# A nanobody against an Arthrobacter agilis VRR-NUC domain protein

The starting design was a nanobody set against a largely helical face of a VRR-NUC domain-containing protein from Arthrobacter agilis. All structures and effects on binding described here were computed, and none was measured.

Target sequence: MTRFPVLTAAEHRLKMCNAWSEQQLQDKVVQLAEELGWMTFHVYDSRRSNPGWPDLVLVHPVCRRLIIWELKSKNGRATPAQLTWLTALRNLGLNVGIKKPEDWASESIQRELAARADSTIEGTPSA

Starting nanobody, numbered sequentially along the chain: EVQLQASGGGLVQPGGSLRLSCAASGIIVSNYAMSWYRQAPGKQREVVATISGEGYTIYQDSVEGRFTISRDMAKNTVYLQMNSLKPEDTAVYFCNAKRSYRNRLNYWGQGTQVTVSS

Structure prediction before any mutation:
Amino acid sequence: MTRFPVLTAAEHRLKMCNAWSEQQLQDKVVQLAEELGWMTFHVYDSRRSNPGWPDLVLVHPVCRRLIIWELKSKNGRATPAQLTWLTALRNLGLNVGIKKPEDWASESIQRELAARADSTIEGTPSA
Amino acid sequence: EVQLQASGGGLVQPGGSLRLSCAASGIIVSNYAMSWYRQAPGKQREVVATISGEGYTIYQDSVEGRFTISRDMAKNTVYLQMNSLKPEDTAVYFCNAKRSYRNRLNYWGQGTQVTVSS
């Protein structure tokens, strides 16, 4: 018998994902999003734009959804400028948020990308 | 050589069902995003259903709840179960295998005709 604790599959997945850089998380998210039909835009270089705009914009033209996420590594924090942008976008009713490797490990990101509609936005609005 | 062999089309009455099959060779279906597309005469080809490499599924609004995409890994085959068929589902249906992001590959099968008579 081993002398060390044995992690569950879920605990191993979380430990692996928590070691990811922000770029590694982005690669996972963008790959799945594109597989599911999302158009993706991500900022490579923000030095020529206003500070704090979120890293990732996802548009699903078939399902008519828009998602705007700030991605962070496990210990990363949103800057004050990022929080200002996220708050303003959320106040407009947009699907925005901060996503971390734990959100991939729990499959929360994947389920949201595969969902037909946001929890607060139903299909086609009434006239 | 990659081949996607679509079959299972035919003529069916409204409210009927059909199951389309896409037998793949030269790829392993779980390594790709597998999709069904359809094209009606005079219209652009549109995606109907997709299953990601990891098994997440997404559907066009007009078919959600009526169509189901699935895979049989032992047969390396993707299916589209089409229930409650309507005349507007009449189209040629195509199987597609795609890899996206950093290593883009895109393979198409021949179409199979689905006709829903009014």
């Amino acid at each position: 018998m081993t002398r060390f604790p044995v992690l569950t599959a879920a605990e191993h997945r979380l430990k692996m994902c928590n070691a990811w850089s922000e770029q590694q998380l982005q690669d996972k998210v963008v790959q799945l999003a594109e597989e599911l039909g999302w158009m993706t835009f991500h900022v490579y270089d923000s030095r020529r734009s206003n500070p704090g705009w979120p890293d990732l914009v996802l548009v699903h033209p078939v399902c008519r959804r828009l998602i705007i996420w700030e991605l962070k590594s496990k210990n990363g924090r949103a800057t004050p400028a990022q929080l200002t942008w996220l708050t303003a976008l959320r106040n407009l009713g947009l699907n925005v948020g901060i996503k971390k490797p734990e959100d991939w490990a729990s499959e929360s990101i994947q389920r949201e990308l595969a969902a037909r509609a946001d929890s607060t936005i139903e299909g086609t609005p009434s006239a | 050589e990659v081949q996607l062999q679509a079959s299972g089309g035919g003529l069916v009455q409204p409210g009927g069902s059909l199951r389309l099959s896409c037998a793949a060779s030269g790829i392993i279906v779980s390594n790709y995003a597998m999709s069904w597309y359809r094209q009606a005469p005079g219209k652009q080809r549109e995606v109907v259903a997709t299953i990601s490499g990891e098994g997440y599924t997404i559907y066009q609004d007009s078919v959600e709840g009526r169509f189901t995409i699935s895979r049989d890994m032992a047969k390396n085959t993707v299916y589209l179960q089409m229930n409650s068929l309507k005349p507007e589902d009449t189209a040629v249906y195509f199987c597609n295998a795609k890899r996206s992001y950093r290593n883009r590959l895109n393979y198409w099968g021949q179409g199979t005709q689905v006709t829903v008579s009014s």

In CDR1, A33 rested against the target's E35. From CDR2, Y56 lay across the target's L32 and Q110 and hydrogen-bonded to E107, while I58 met L36, H60 and C63. In CDR3, S100 and Y101 contacted the helix bearing the target's E34, and R102 and R104 formed salt bridges with its D27 and E34, respectively. Framework residues reached the target's V62 and R116.

## 1. G53->S

Introducing G53->S into CDR2 raised the predicted affinity. The glycine had only grazed the target's E35, whereas serine hydrogen-bonded to it through both backbone and side chain. A small hydroxyl donor plausibly suits that carboxylate. This mutant became the running best.

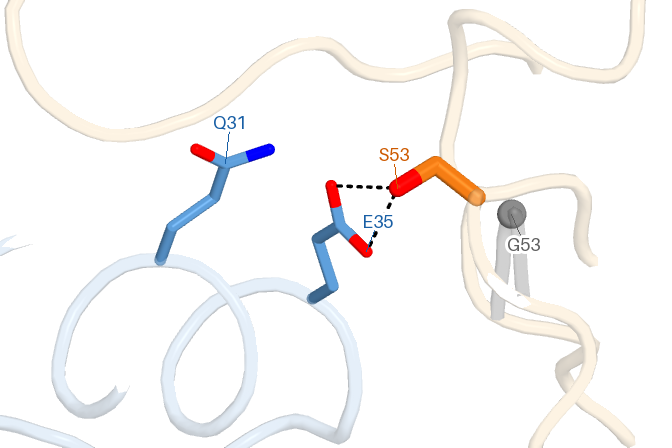
G53->S near the target's Q31 and E35, with the old side chain gray, the new one orange and target residues blue. Only one of the repeated predictions is pictured each time, with dashes for its possible hydrogen bonds; some don't hold up in repeat predictions, and the text doesn't count them.

## 2. I58->K

Under I58->K in CDR2, predicted binding was essentially unaffected. Lysine kept the isoleucine's contact with the target's L36, added H60, and hydrogen-bonded to the backbone of L113, A114 and A115. Its charge also came close to the target's R65, which may have offset those gains. The running best stood.

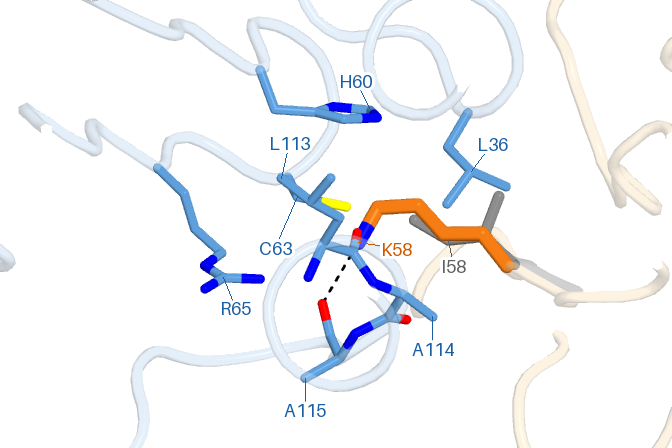
I58->K among the target's L36, H60, R65 and L113 to A115.

## 3. Y56->L

The CDR2 substitution Y56->L greatly weakened predicted affinity and was dropped. No reliable pose emerged, so the explanation rests on what tyrosine had supplied: a broad ring against the target's L32 and Q110, and a hydrogen bond to E107. Leucine is shorter and has no hydroxyl.

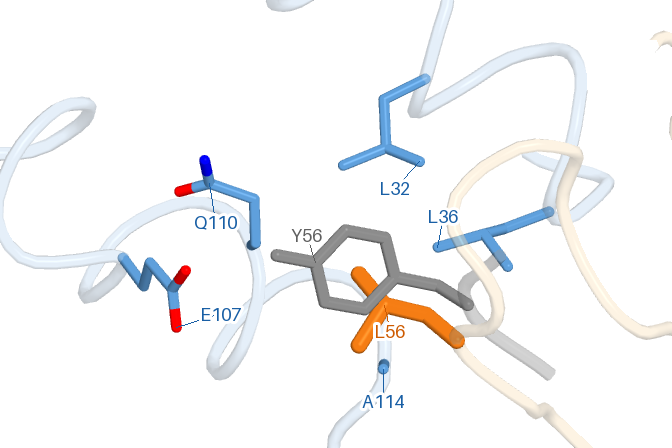
Y56->L with the target's L32, E107 and Q110.

## 4. S53->Y and Y56->R

With S53->Y and Y56->R, modelled binding came out far weaker than for the running best, and the binder could not be placed with confidence. The pair removed both the serine at the target's E35 and the tyrosine at L32, Q110 and E107. Losing Y56 may have sufficed, given the leucine mutant, but the effects were not separated. Neither was kept.

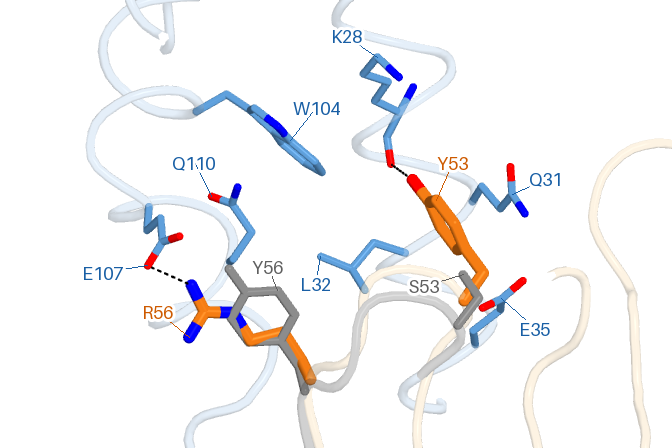
S53->Y and Y56->R with the target's L32, E35, E107 and Q110.

## 5. A33->G and S53->G

Introducing A33->G and S53->G lowered the predicted affinity. G33 scarcely reached the target's E35, and G53 held it by the backbone alone. The binder's S52 also left E35, and its E54 lost a salt bridge to the target's K28. New contacts with the target's L36 and V62 apparently did not compensate, and the pair was discarded.

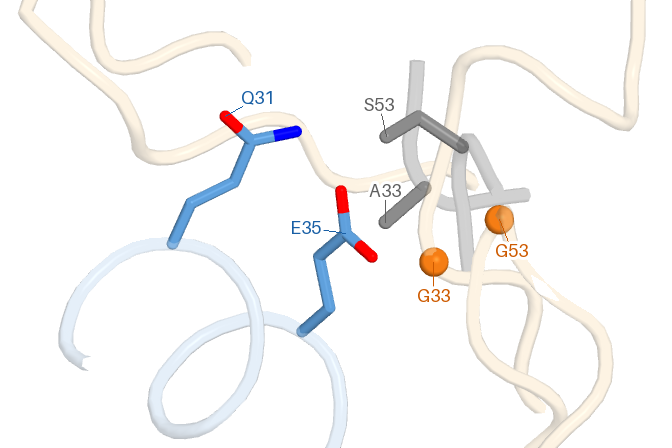
A33->G and S53->G beside the target's Q31 and E35.

## 6. S52->G, S53->K and I58->V

Under S52->G, S53->K and I58->V, all in CDR2, computed binding was worse. G52 largely gave up the target's E35, and K53 lay against it without the serine's side-chain hydrogen bond. V58 still met the target's L36 and added A114. The pose shifted, gaining contacts around the target's A114 and A115 but losing others at K28, D27 and E34. No single substitution could be blamed, and none was retained.

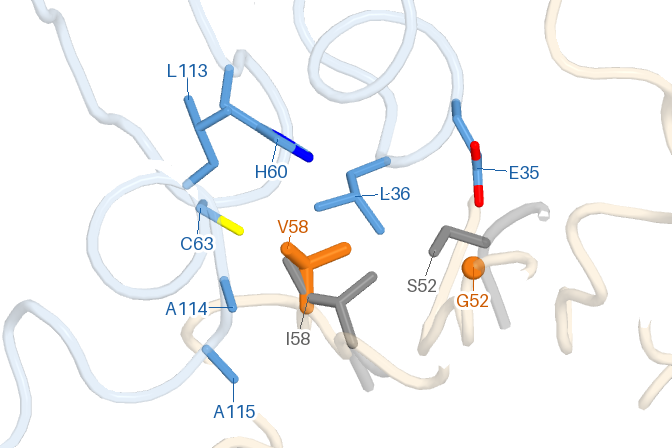
S52->G and I58->V with the target's E35, L36 and A114.

## 7. S53->F and S100->T

The pair S53->F and S100->T weakened predicted affinity and was set aside. In CDR3, threonine kept the serine's contact with the target's E34, added E35 and bonded to the backbone of Q31. Phenylalanine, however, held E35 only through its backbone, and the binder's E54 again parted from the target's K28. These losses around position 53 seemed the likelier cause.

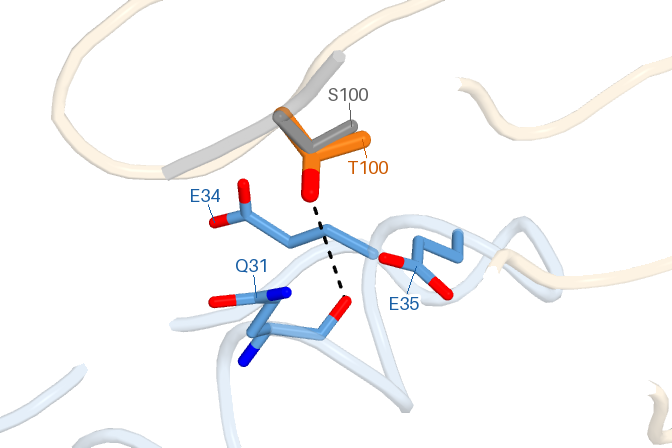
S100->T beside the target's Q31, E34 and E35.

## 8. A33->G

With A33->G alone, predicted binding came out weaker than for the running best, so alanine stayed. Removing the methyl group loosened this CDR1 contact with the target's E35, and the binder's S52 slipped off E35 too, despite gains elsewhere at Q31, E34 and L36. The methyl probably helped seat the glutamate, although glycine's flexibility may also have mattered.

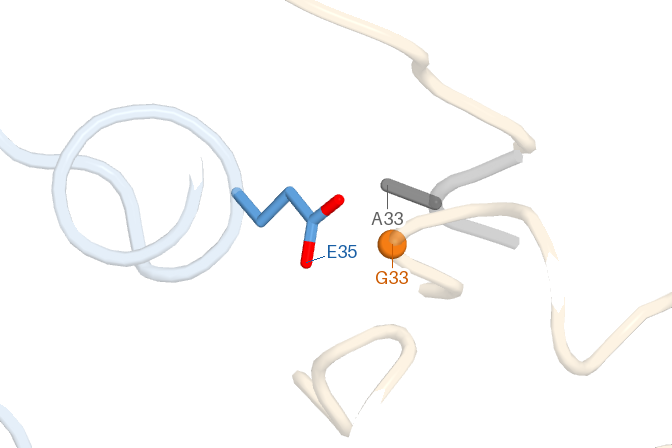
A33->G next to the target's E35.

## 9. Y101->K

Introducing Y101->K into CDR3 left the predicted affinity about the same. Tyrosine had touched the target's D27, V30 and Q31, with hydrogen bonds to D27 and E34, while lysine merely brushed E34. The pose shifted, and the binder's S100 and R104 lost E34 as well. The contacts do not explain why this cost so little. The running best was unchanged.

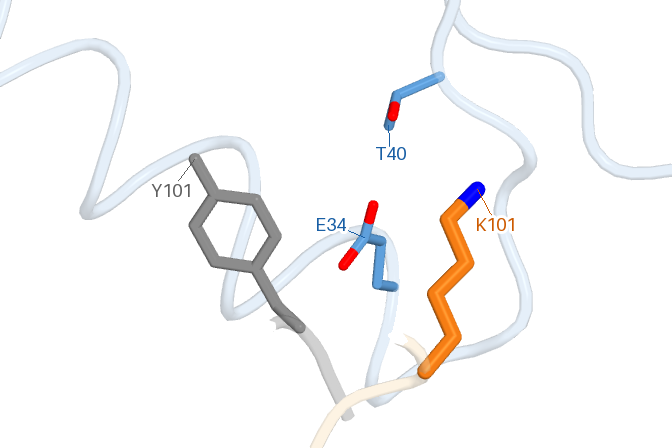
Y101->K near the target's E34 and T40, with the old binder laid onto the new pose.

## 10. S52->W, E54->F and R102->Q

Under S52->W, E54->F and R102->Q, predicted binding was far worse, with no dependable pose, and all were rejected. Tryptophan may have been too large for the serine's place against the target's E35. The other substitutions removed the charges paired with the target's K28 and D27, so several causes were possible.

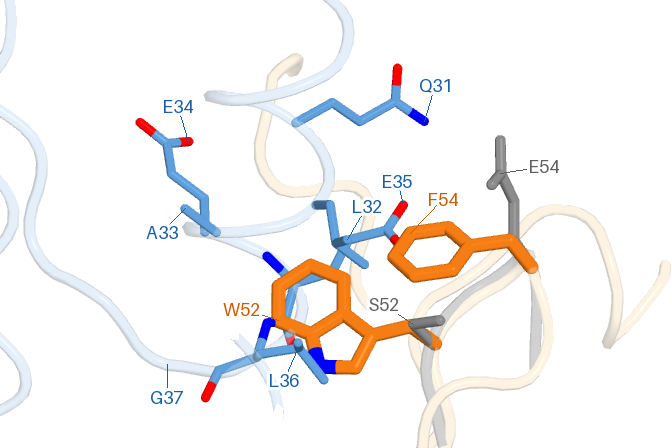
S52->W and E54->F near the target's Q31 to G37, with the mutant laid onto the earlier design's pose.

## 11. S52->I and S100->Q

The combination of S52->I and S100->Q sharply weakened predicted affinity and was not kept. The serines had sat against the target's E35 and E34, respectively, and the mutant gave no trustworthy pose. Crowding at position 52 would fit both this result and the tryptophan mutant, but neither tested it alone.

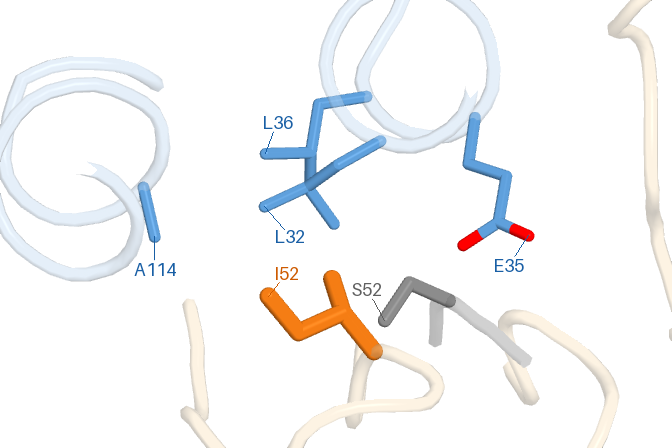
S52->I with the target's L32, E35 and L36.

## 12. I58->K, S100->F and Y101->K

With I58->K, S100->F and Y101->K, modelled binding came out stronger than for the running best, and all three were carried forward. K58 extended beyond the target's L36 to H60 and A114, bonding to the backbone of L113 and A115, though still near R65. F100 covered both of the target's E34 and E35, probably along their aliphatic stems, where serine had met only E34. K101 gave up the tyrosine's contacts and just skimmed the target's Q31. Each lysine had been neutral alone, which points to phenylalanine or to the combination, but S100->F was never isolated.

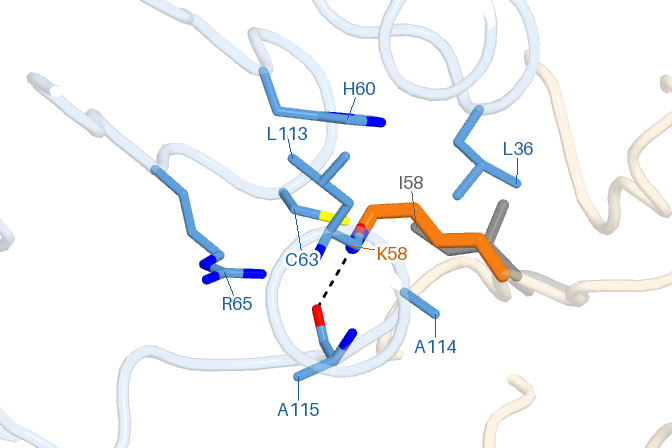
I58->K with the target's L36, H60, R65, L113, A114 and A115.

## 13. T50->V and T57->S

Introducing T50->V and T57->S into CDR2 raised the predicted affinity, giving a new running best. Valine settled against the target's L36, which threonine had hardly reached, and trading a hydroxyl for a methyl makes sense beside a leucine. Position 57 stayed marginal to the target's L36 and A114, while the binder's K58 gained C63 and some contact with E107 and R116 was lost. Valine seemed the likelier contributor.

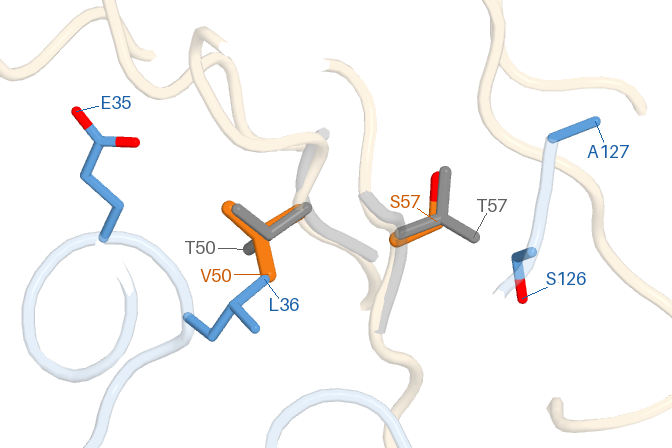
T50->V and T57->S with the target's E35, L36, S126 and A127.

## 14. G55->Y

Under G55->Y, computed binding was far worse and no convincing pose remained, so glycine stayed. It had made no steady target contact, so lost contacts do not explain the result. The CDR2 turn may need glycine's backbone freedom, or may lack room for a ring.

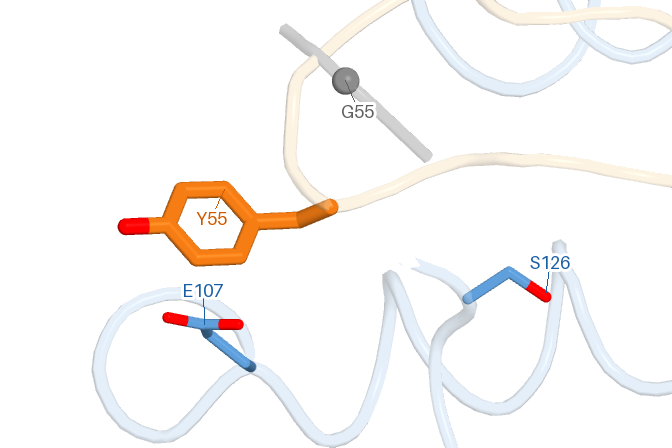
G55->Y near the target's E107 and S126, with the mutant laid onto the earlier design's pose.

## 15. I28->T and S57->T

The pair I28->T and S57->T left predicted affinity much as it was and was not adopted. Position 28 in CDR1 had no steady target contact in either form, and T57, like serine, only grazed the target's L36 and A114.

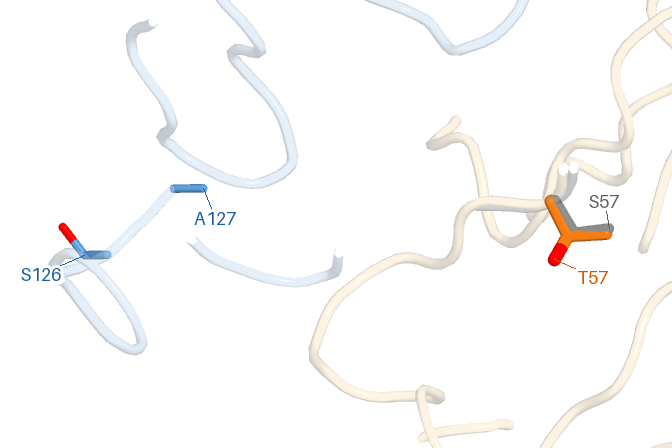
S57->T with the target's S126 and A127.

## 16. V29->I and S57->T

With V29->I and S57->T, predicted binding came out about equal to the running best, which was retained. Neither residue at CDR1 position 29 engaged the target, and position 57 remained peripheral. Restoring threonine twice without apparent cost supported V50 as the source of the earlier gain.

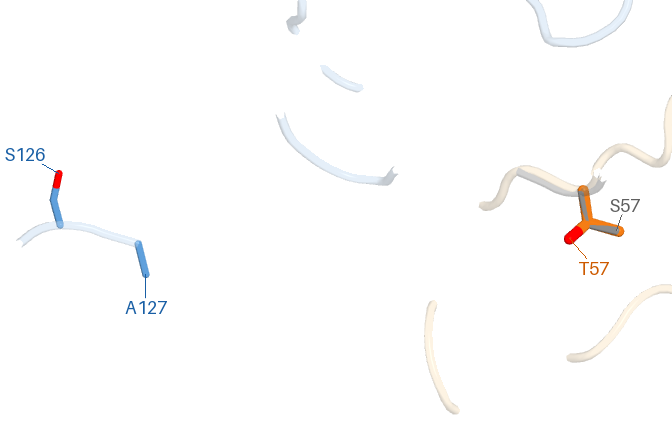
S57->T shown beside the target's S126 and A127.

## The final design

The best design overall was mutant 13, carrying T50->V, G53->S, T57->S, I58->K, S100->F and Y101->K. Its modelled interface was confident, and its predicted binding was far better than that of the starting design.

Final sequence: EVQLQASGGGLVQPGGSLRLSCAASGIIVSNYAMSWYRQAPGKQREVVAVISSEGYSKYQDSVEGRFTISRDMAKNTVYLQMNSLKPEDTAVYFCNAKRFKRNRLNYWGQGTQVTVSS

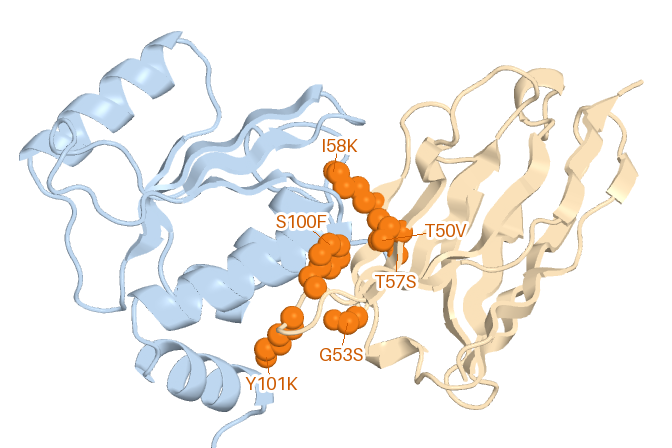
The final complex, with the target pale blue, the binder pale orange and side chains that differ from the start as orange spheres.

## What this target wants

The predictions favored a close fit around the target's E35, with alanine at binder position 33, serine at 52 and a serine hydrogen-bond donor at 53. They also favored tyrosine at 56, spanning the target's L32, Q110 and E107. Hydrophobic valine at 50 against the target's L36, and phenylalanine at 100 over E34 and E35, were favored within combinations. Lysine at 58, reaching the target's backbone at L113 and A115, was compatible with this arrangement. At the edges, the binder's E54, D61 and R104 paired with the target's K28, R116 and E34.

Positions 28, 29, 57 and 101 appeared tolerant of the substitutions tried. The predictions argued against glycine at 33, a ring at 55 and replacing Y56, and, less directly, against bulky side chains at 52 or 53.